# Mutating a minibinder against an NmrA family protein

The starting design is a 69-residue minibinder that sits across the surface of an NmrA family NAD(P)-binding protein from Myxococcota. All structures and outcomes here are computed, not measured.

Target: MLDPAGFVDGRRLLTVIRTDRPIALIAPEDIGKSAAAAIHDPATFNGVTLQLAGDLLTLPQIADILSRLDGKEYVVQSGTVEEAVAAGLHPGVARGLTYMNVAPVLARPELARSYGLSLMSFETWARQRRGLT

Starting design: RRRRRRRRRRAAVRIELAPGVSFSRTAPASASPRRVARRVTRLARRRLRRVGFRDSHAPPGRLEVRELR

Computed backbone of the complex, before any changes:
């Protein structure tokens, strides 16, 4: 989860996730739509394991998008578990997020599209939540 | 040899949001797509909130589908 609600003072993302690799992002609404599509088309989806992503972005790329949309500077503060906890991140969240630094990123937006699923980009999601088009 | 009636065909989806963070949903193929989507979205948000995520893009999602007989 990477949205303004997770930023300290709404502009700083405090995390342990490294900033030099993309992460896969998907809107919760698209998770729901994908599940509904799969249930209603078992001929296509039965036996399929699908890695869902609407976008692949680094944390700095996410911050840049938000900065442009809001006209405010958004920054990422990434550190070790100890550093993040000292700065205020819940210890359980900090430890729980560390898998993102070692897990391979297998999801690609193209995979979902090959199954007829159109998943929104991060910017589209962010614009929708702001009432923008 | 003929399969049983297909009137109540059901499918299951399993969604994994993160290691150890998953849920499943079963529904008949006749269920309303919008209703299924809303319920799964709500479940996904609940699980994400439990691990410290809020209304946002989740980490990579993994969807597994199995038709139930």
């Amino acid at each position: 989860m990477l949205d303004p609600a997770g930023f300290v003072d709404g502009r700083r993302l405090l995390t342990v996730i490294r900033t030099d690799r993309p992460i896969a992002l998907i809107a919760p609404e698209d998770i729901g739509k994908s599940a509904a599509a799969a249930i209603h088309d078992p001929a296509t989806f039965n036996g399929v394991t699908l890695q869902l992503a609407g976008d692949l972005l680094t944390l700095p790329q996410i911050a840049d998008i938000l900065s442009r949309l809001d006209g405010k500077e958004y920054v990422v503060q990434s550190g070790t578990v100890e550093e993040a906890v000292a700065a205020g991140l819940h210890p359980g969240v900090a430890r729980g997020l560390t898998y993102m630094n070692v897990a391979p990123v297998l999801a690609r937006p193209e995979l979902a599209r090959s199954y007829g699923l159109s998943l929104m980009s991060f910017e589209t999601w962010a614009r929708q939540r702001r009432g923008l088009t | 040899r003929r399969r049983r009636r297909r009137r109540r065909r059901r499918a299951a989806v399993r969604i994994e949001l993160a290691p150890g963070v998953s849920f499943s949903r079963t529904a008949p193929a006749s269920a309303s797509p919008r209703r299924v989507a809303r319920r799964v979205t709500r479940l996904a948000r609940r699980r994400l909130r439990r691990v410290g995520f809020r209304d946002s893009h989740a980490p990579p999602g993994r969807l597994e589908v199995r038709e139930l007989r």

The binder's helix 2 lies along target residues P28 to H40, with strands 1 and 2 alongside. A long loop crosses target L25 and W125 and leads into strand 3, which pairs with the target strand around L50.

Target residues are always marked as such; all others are the binder's. Each mutant is built from, and compared with, the best design so far, the incumbent.

## 1. Mutant G61→T/E64→T/V65→A

Q: What does G61→T/E64→T/V65→A do to strand 3 and the loop entering it?

A: The predicted effect is positive, and this mutant becomes the incumbent. T61 adds packing on target I31, and T64 hydrogen-bonds to target T49, which glutamate only rested against. A65 loses target A38 but keeps target F45. Backbone pairing survives, so the threonines plausibly enrich an existing strand interaction, though neither is tested alone.

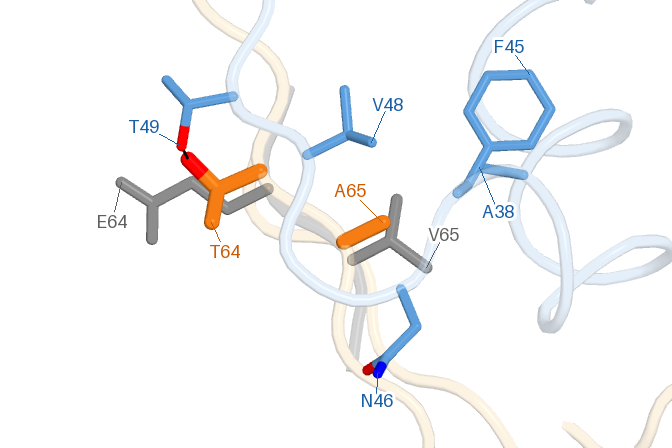
V65→A and E64→T near target A38, F45 and T49, with old side chains gray, new ones orange and target residues blue. In every panel, a dashed line is a polar contact in that particular model; the discussion ignores those that don't recur across predictions.

## 2. Mutant P19→F/A31→H

Q: How do two larger loop residues, P19→F/A31→H, fare?

A: The predicted effect is strongly negative. F19 contacts target I23 and M100 instead of Y99, while H31 retains the backbone hydrogen bond to target H40. Farther off, H57 loses its hydrogen bond to target I26. Replacing a rigid proline may disturb the binder's seating.

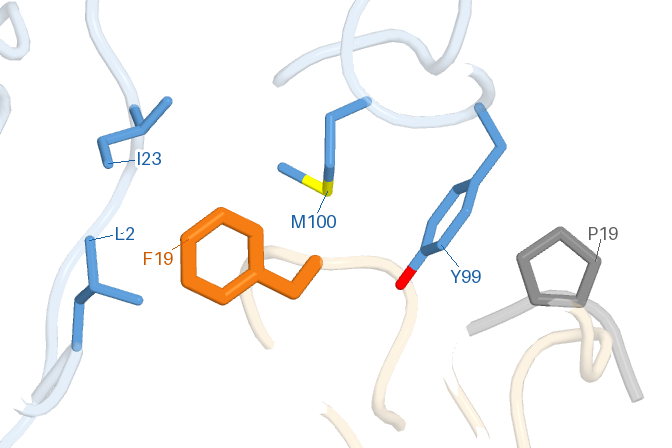
P19→F near target I23, Y99 and M100, with the old binder overlaid on the new pose.

## 3. Mutant A11→I/S30→P/L63→F

Q: What follows from A11→I/S30→P/L63→F, in strand 1, a loop and strand 3?

A: This combination has a negative predicted effect. I11 adds target P42, and F63 adds packing on target A38, F45 and L50. However, residue 29 loses its backbone bond to target H40, perhaps because the neighboring proline constrains the loop.

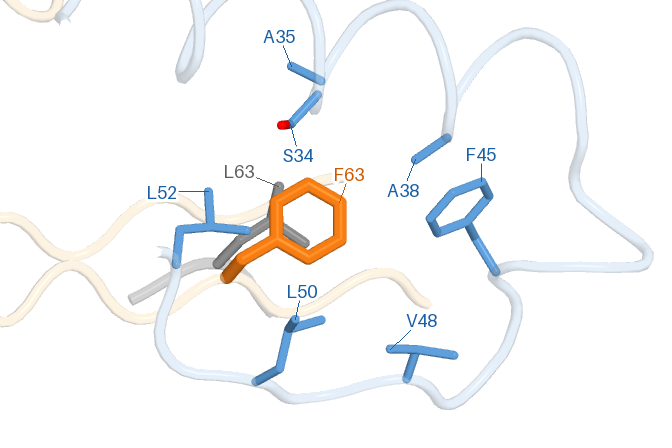
L63→F among target S34, A38, F45, L50 and L52.

## 4. Mutant A37→K/L63→A

Q: What happens with A37→K/L63→A, in helix 2 and strand 3?

A: A large negative effect is predicted. K37 touches target G32 and K33 as alanine did. A63 loses leucine's packing on target S34 and L52 and its backbone pairing with target L50, and the binder shifts. Leucine may anchor the strand, although placing lysine beside target K33 could also cost.

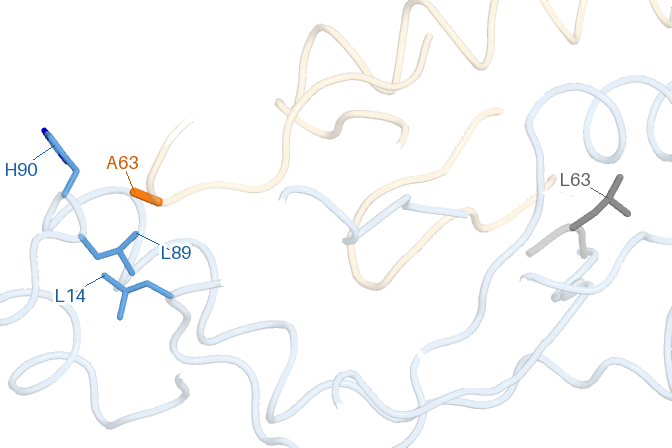
L63→A with target L14, L89 and H90, the old binder overlaid on the new pose.

## 5. Mutant A29→S/A37→M

Q: How does A29→S/A37→M, in a loop and helix 2, compare?

A: Its predicted effect is sharply negative. S29 keeps the backbone bond to target H40, and M37 adds target E29, so local contacts do not explain the drop. Elsewhere, the long loop loses contacts with target P4, I26 and M100.

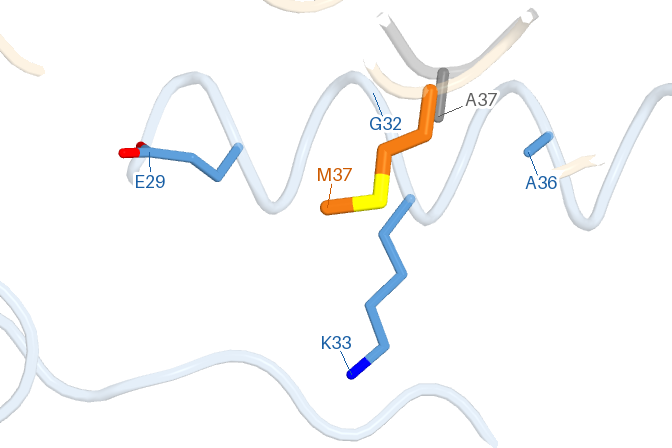
A37→M beside target E29, G32 and K33.

## 6. Mutant R54→L/R62→P

Q: What comes of R54→L/R62→P, in the long loop and strand 3?

A: The predicted effect is heavily negative. Residue 54 loses its backbone bond to target D3, residue 62 moves from target T49 to Y99, and the pose changes. Proline lacks a backbone NH and fits strands poorly, making it a plausible cause.

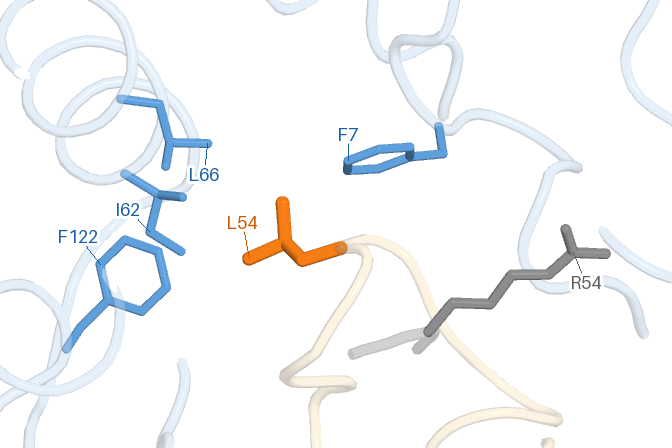
R54→L with target F7, I62, L66 and F122, the old binder superposed on the new pose.

## 7. Mutant S30→L/A44→Y/P59→W

Q: What does added bulk in two loops and helix 2, S30→L/A44→Y/P59→W, do?

A: The predicted effect is neutral, so the incumbent stays. Y44 reaches target P28 as well as I31, W59 trades target M100 for Y99, and L30 finds no lasting partner. These sites appear to accommodate larger side chains without a net gain.

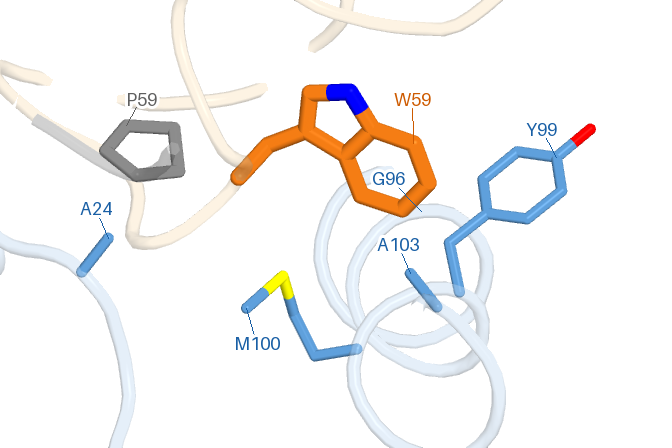
P59→W near target Y99 and M100.

## 8. Mutant A18→S/L63→F

Q: How does A18→S/L63→F, in strands 1 and 3, turn out?

A: The predicted effect is negative. S18 settles against target Y99, which alanine only grazed. F63 keeps leucine's contacts and adds packing on target L50. The contacts offer no clear reason for the decline.

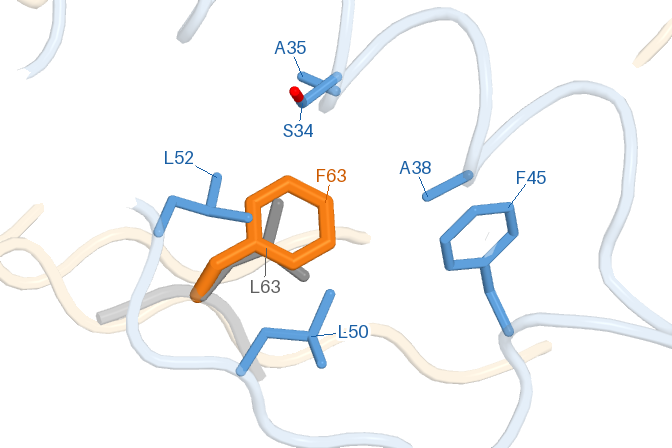
L63→F beside target S34, L50 and L52.

## 9. Mutant A11→V/H57→P

Q: What results from A11→V/H57→P, in strand 1 and the long loop?

A: A positive effect is predicted, making this the incumbent. V11 spans target I39 and P42. P57 gives up histidine's hydrogen bond to target I26 but still packs on target L25, F122 and W125, and adds target P4. Proline may suit this nonpolar patch while stiffening the loop; valine may contribute too.

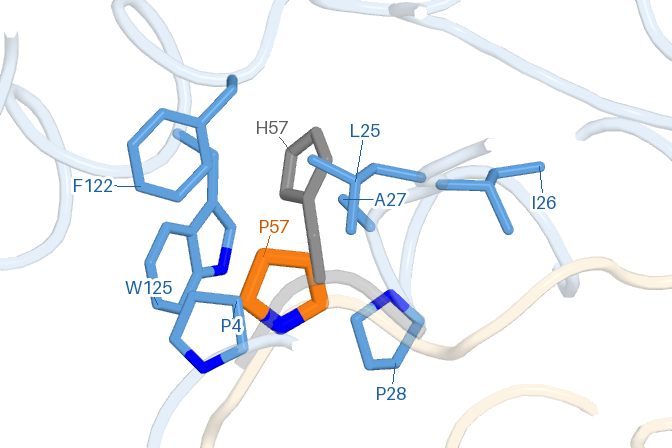
H57→P against target P4, L25, F122 and W125.

## 10. Mutant L48→F/T61→I

Q: What about L48→F/T61→I, in helix 2 and the loop entering strand 3?

A: Here the predicted effect is negative. F48 packs on target I31, whereas leucine only brushed target P28. I61 adds target I26 to threonine's contacts with target I31 and L52. Two enlarged side chains may crowd the space around target I31.

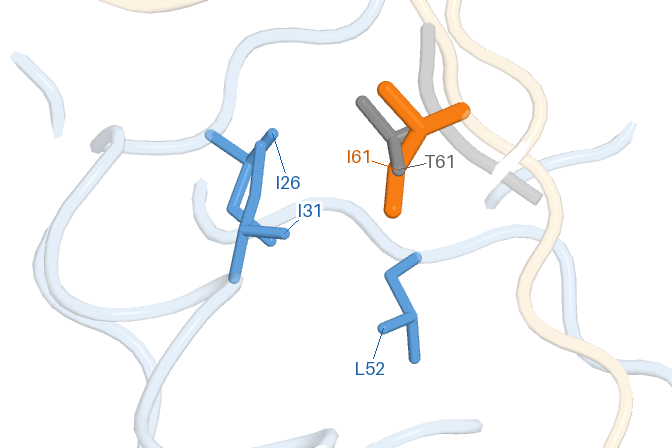
T61→I among target I26, I31 and L52.

## 11. Mutant P59→V/R62→E

Q: How does P59→V/R62→E, with its charge reversal in strand 3, fare?

A: The predicted effect is negligible, and neither mutation is kept. V59 still rests on target M100, and E62 on target T49 and Q51. Those polar neighbors are uncharged, which may explain why either charge is tolerated.

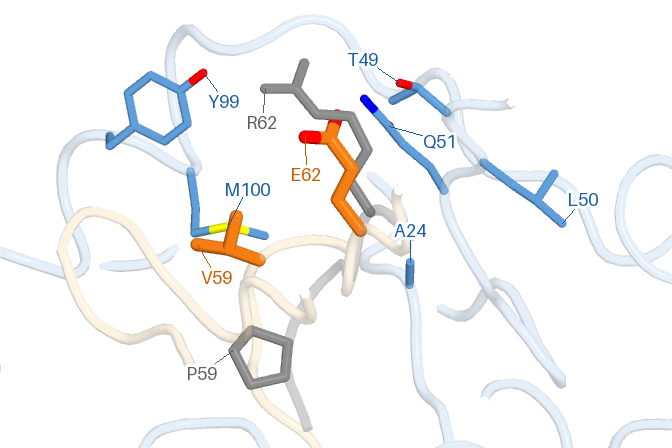
P59→V and R62→E near target T49, Q51 and M100.

## 12. Mutant A29→V/P60→Q

Q: What do the loop mutations A29→V/P60→Q do?

A: Their predicted effect is positive, and both join the incumbent. V29 keeps the backbone bond to target H40 and adds packing on target H40 and P42. Q60 contacts target M100 and forms a backbone hydrogen bond with target A24, where proline only packed. Glutamine's backbone NH may allow this, though the credit cannot be divided.

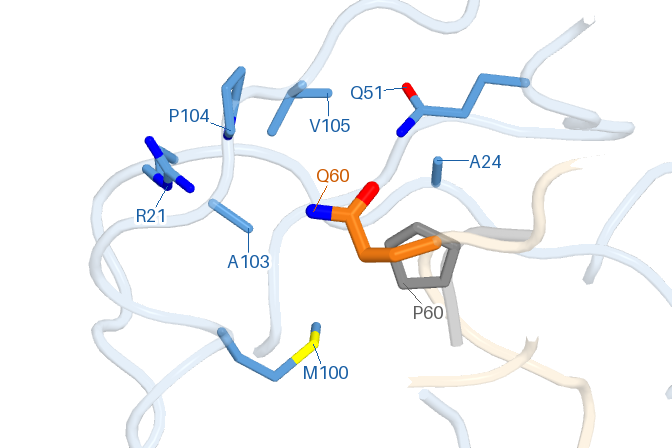
P60→Q near target A24 and M100.

## 13. Mutant V29→D/L63→F

Q: What happens with V29→D/L63→F, in a loop and strand 3?

A: The predicted effect comes out neutral. D29 retains the backbone bond to target H40 but loses valine's packing, while F63 gains target A38 and F45. The changes may offset each other, but no mutant carrying F63 has beaten its leucine parent.

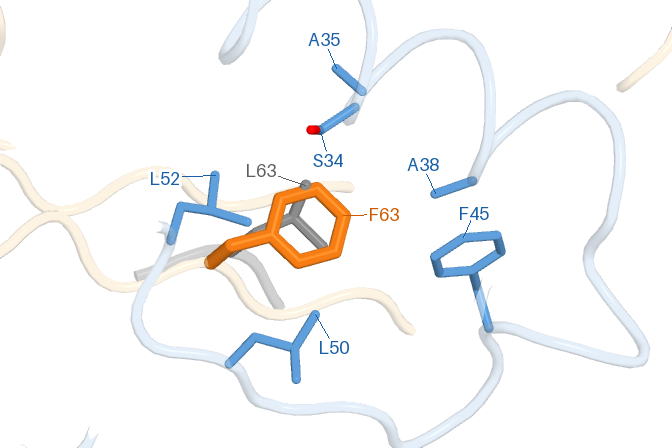
L63→F near target S34, A38, F45 and L52.

## 14. Mutant F53→L/D55→N/T61→A

Q: How does the long loop respond to F53→L/D55→N/T61→A?

A: Little net effect is predicted. L53 swaps target A5 and L97 for F7, N55 loses the salt bridge to target R129, and Q60 lets go of target A24 and M100. A61 keeps target I31 and the backbone bond to target L52. The lost contacts seem individually dispensable.

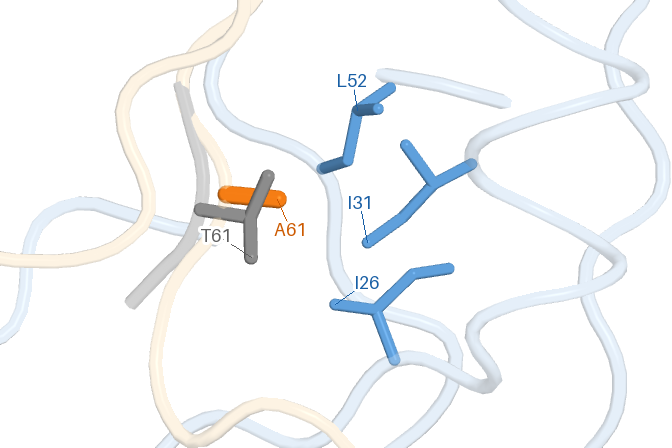
T61→A beside target I26, I31 and L52.

## 15. Mutant A37→H/R66→S

Q: What follows from A37→H/R66→S, in helix 2 and strand 3?

A: Neutral is the predicted effect. H37 stays on target G32 and K33 and hydrogen-bonds to the backbone of target E29. Residue 66 remains at the fringe of the interface. Size alone at position 37 therefore seems not to explain the lysine and methionine mutants.

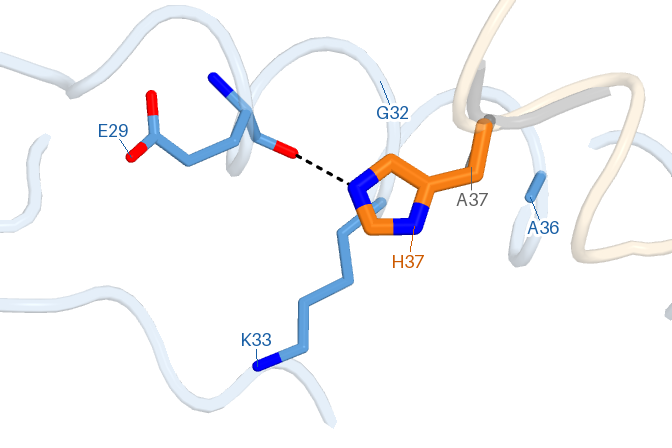
A37→H beside target E29, G32 and K33.

## 16. Mutant A18→S/A27→N/P57→D

Q: What do polar residues in strands 1 and 2 and the long loop, A18→S/A27→N/P57→D, do?

A: The predicted effect is strongly negative. S18 leaves target Y99, while N27 stays on target I39. D57 abandons target L25, F122 and W125 for P4, and nearby backbone bonds to target A24 and I26 disappear. A carboxylate probably suits that nonpolar patch poorly, though it is not tested alone.

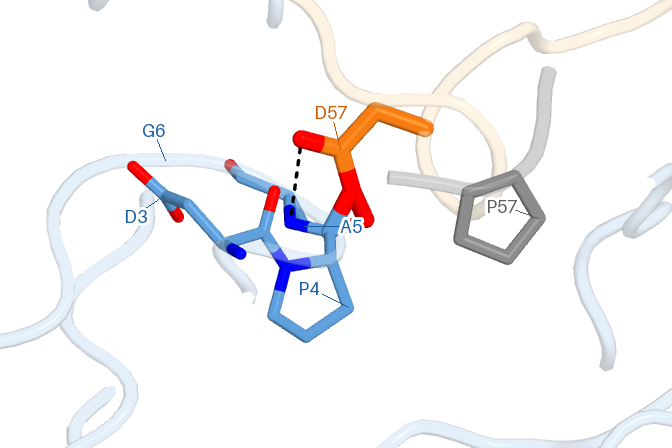
P57→D near target D3, P4 and A5, with the old binder overlaid on the new pose.

## 17. Mutant P33→H/V40→T

Q: How does helix 2 take P33→H/V40→T?

A: The predicted effect is essentially nil, leaving the incumbent in place. H33 adds target A36 to its contact with target H40. T40 covers target I31, G32 and A35 just as valine did, probably because their shapes are similar.

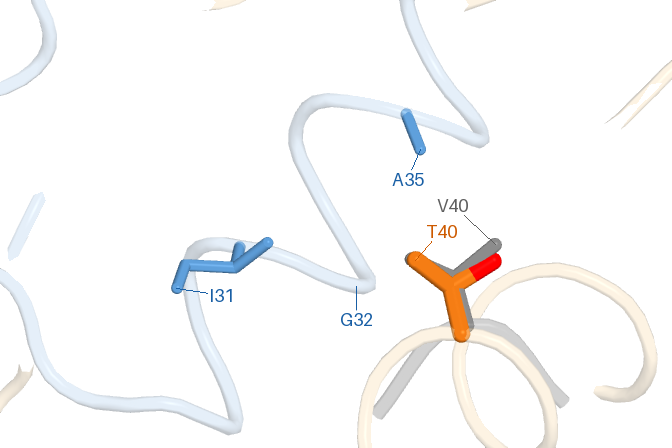
V40→T against target I31, G32 and A35.

The best design overall is mutant 12, carrying A11→V/A29→V/H57→P/P60→Q/G61→T/E64→T/V65→A. Its predicted effect relative to the start is strongly positive, and its interface is modelled with confidence.

Final design: RRRRRRRRRRVAVRIELAPGVSFSRTAPVSASPRRVARRVTRLARRRLRRVGFRDSPAPQTRLTARELR

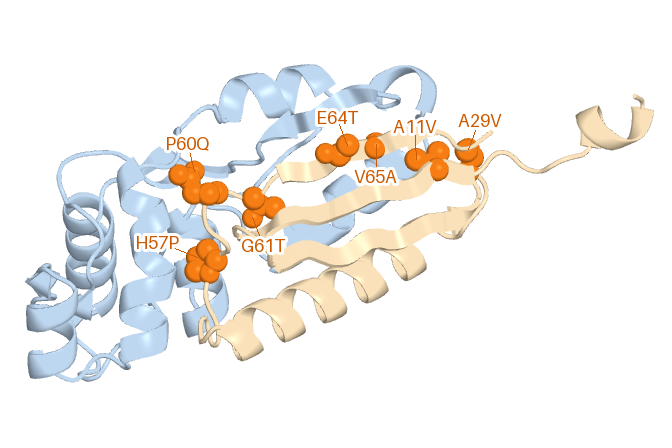
The final complex, with the target pale blue, the binder pale orange and side chains that differ from the start as orange spheres.

The predictions favor a binder that pairs its backbone with the target strand from G47 to L52, with leucine at 63, threonine at 64 and small side chains at 61 and 65. They favor proline at 57 on target L25, F122 and W125, followed by backbone bonds from residues 58 and 60 to target I26 and A24. Along the target helix, compact side chains do well: valine at 11 and 29 around target I39 to P42, and valine or threonine at 40 against target I31.

Because mutations come in groups, the warnings are inferences. The predictions disfavor aspartate at 57, proline at 62, alanine at 63, phenylalanine at 19, lysine or methionine at 37, and added bulk at 48 and 61 together. Phenylalanine at 63 adds contacts without any predicted gain over leucine.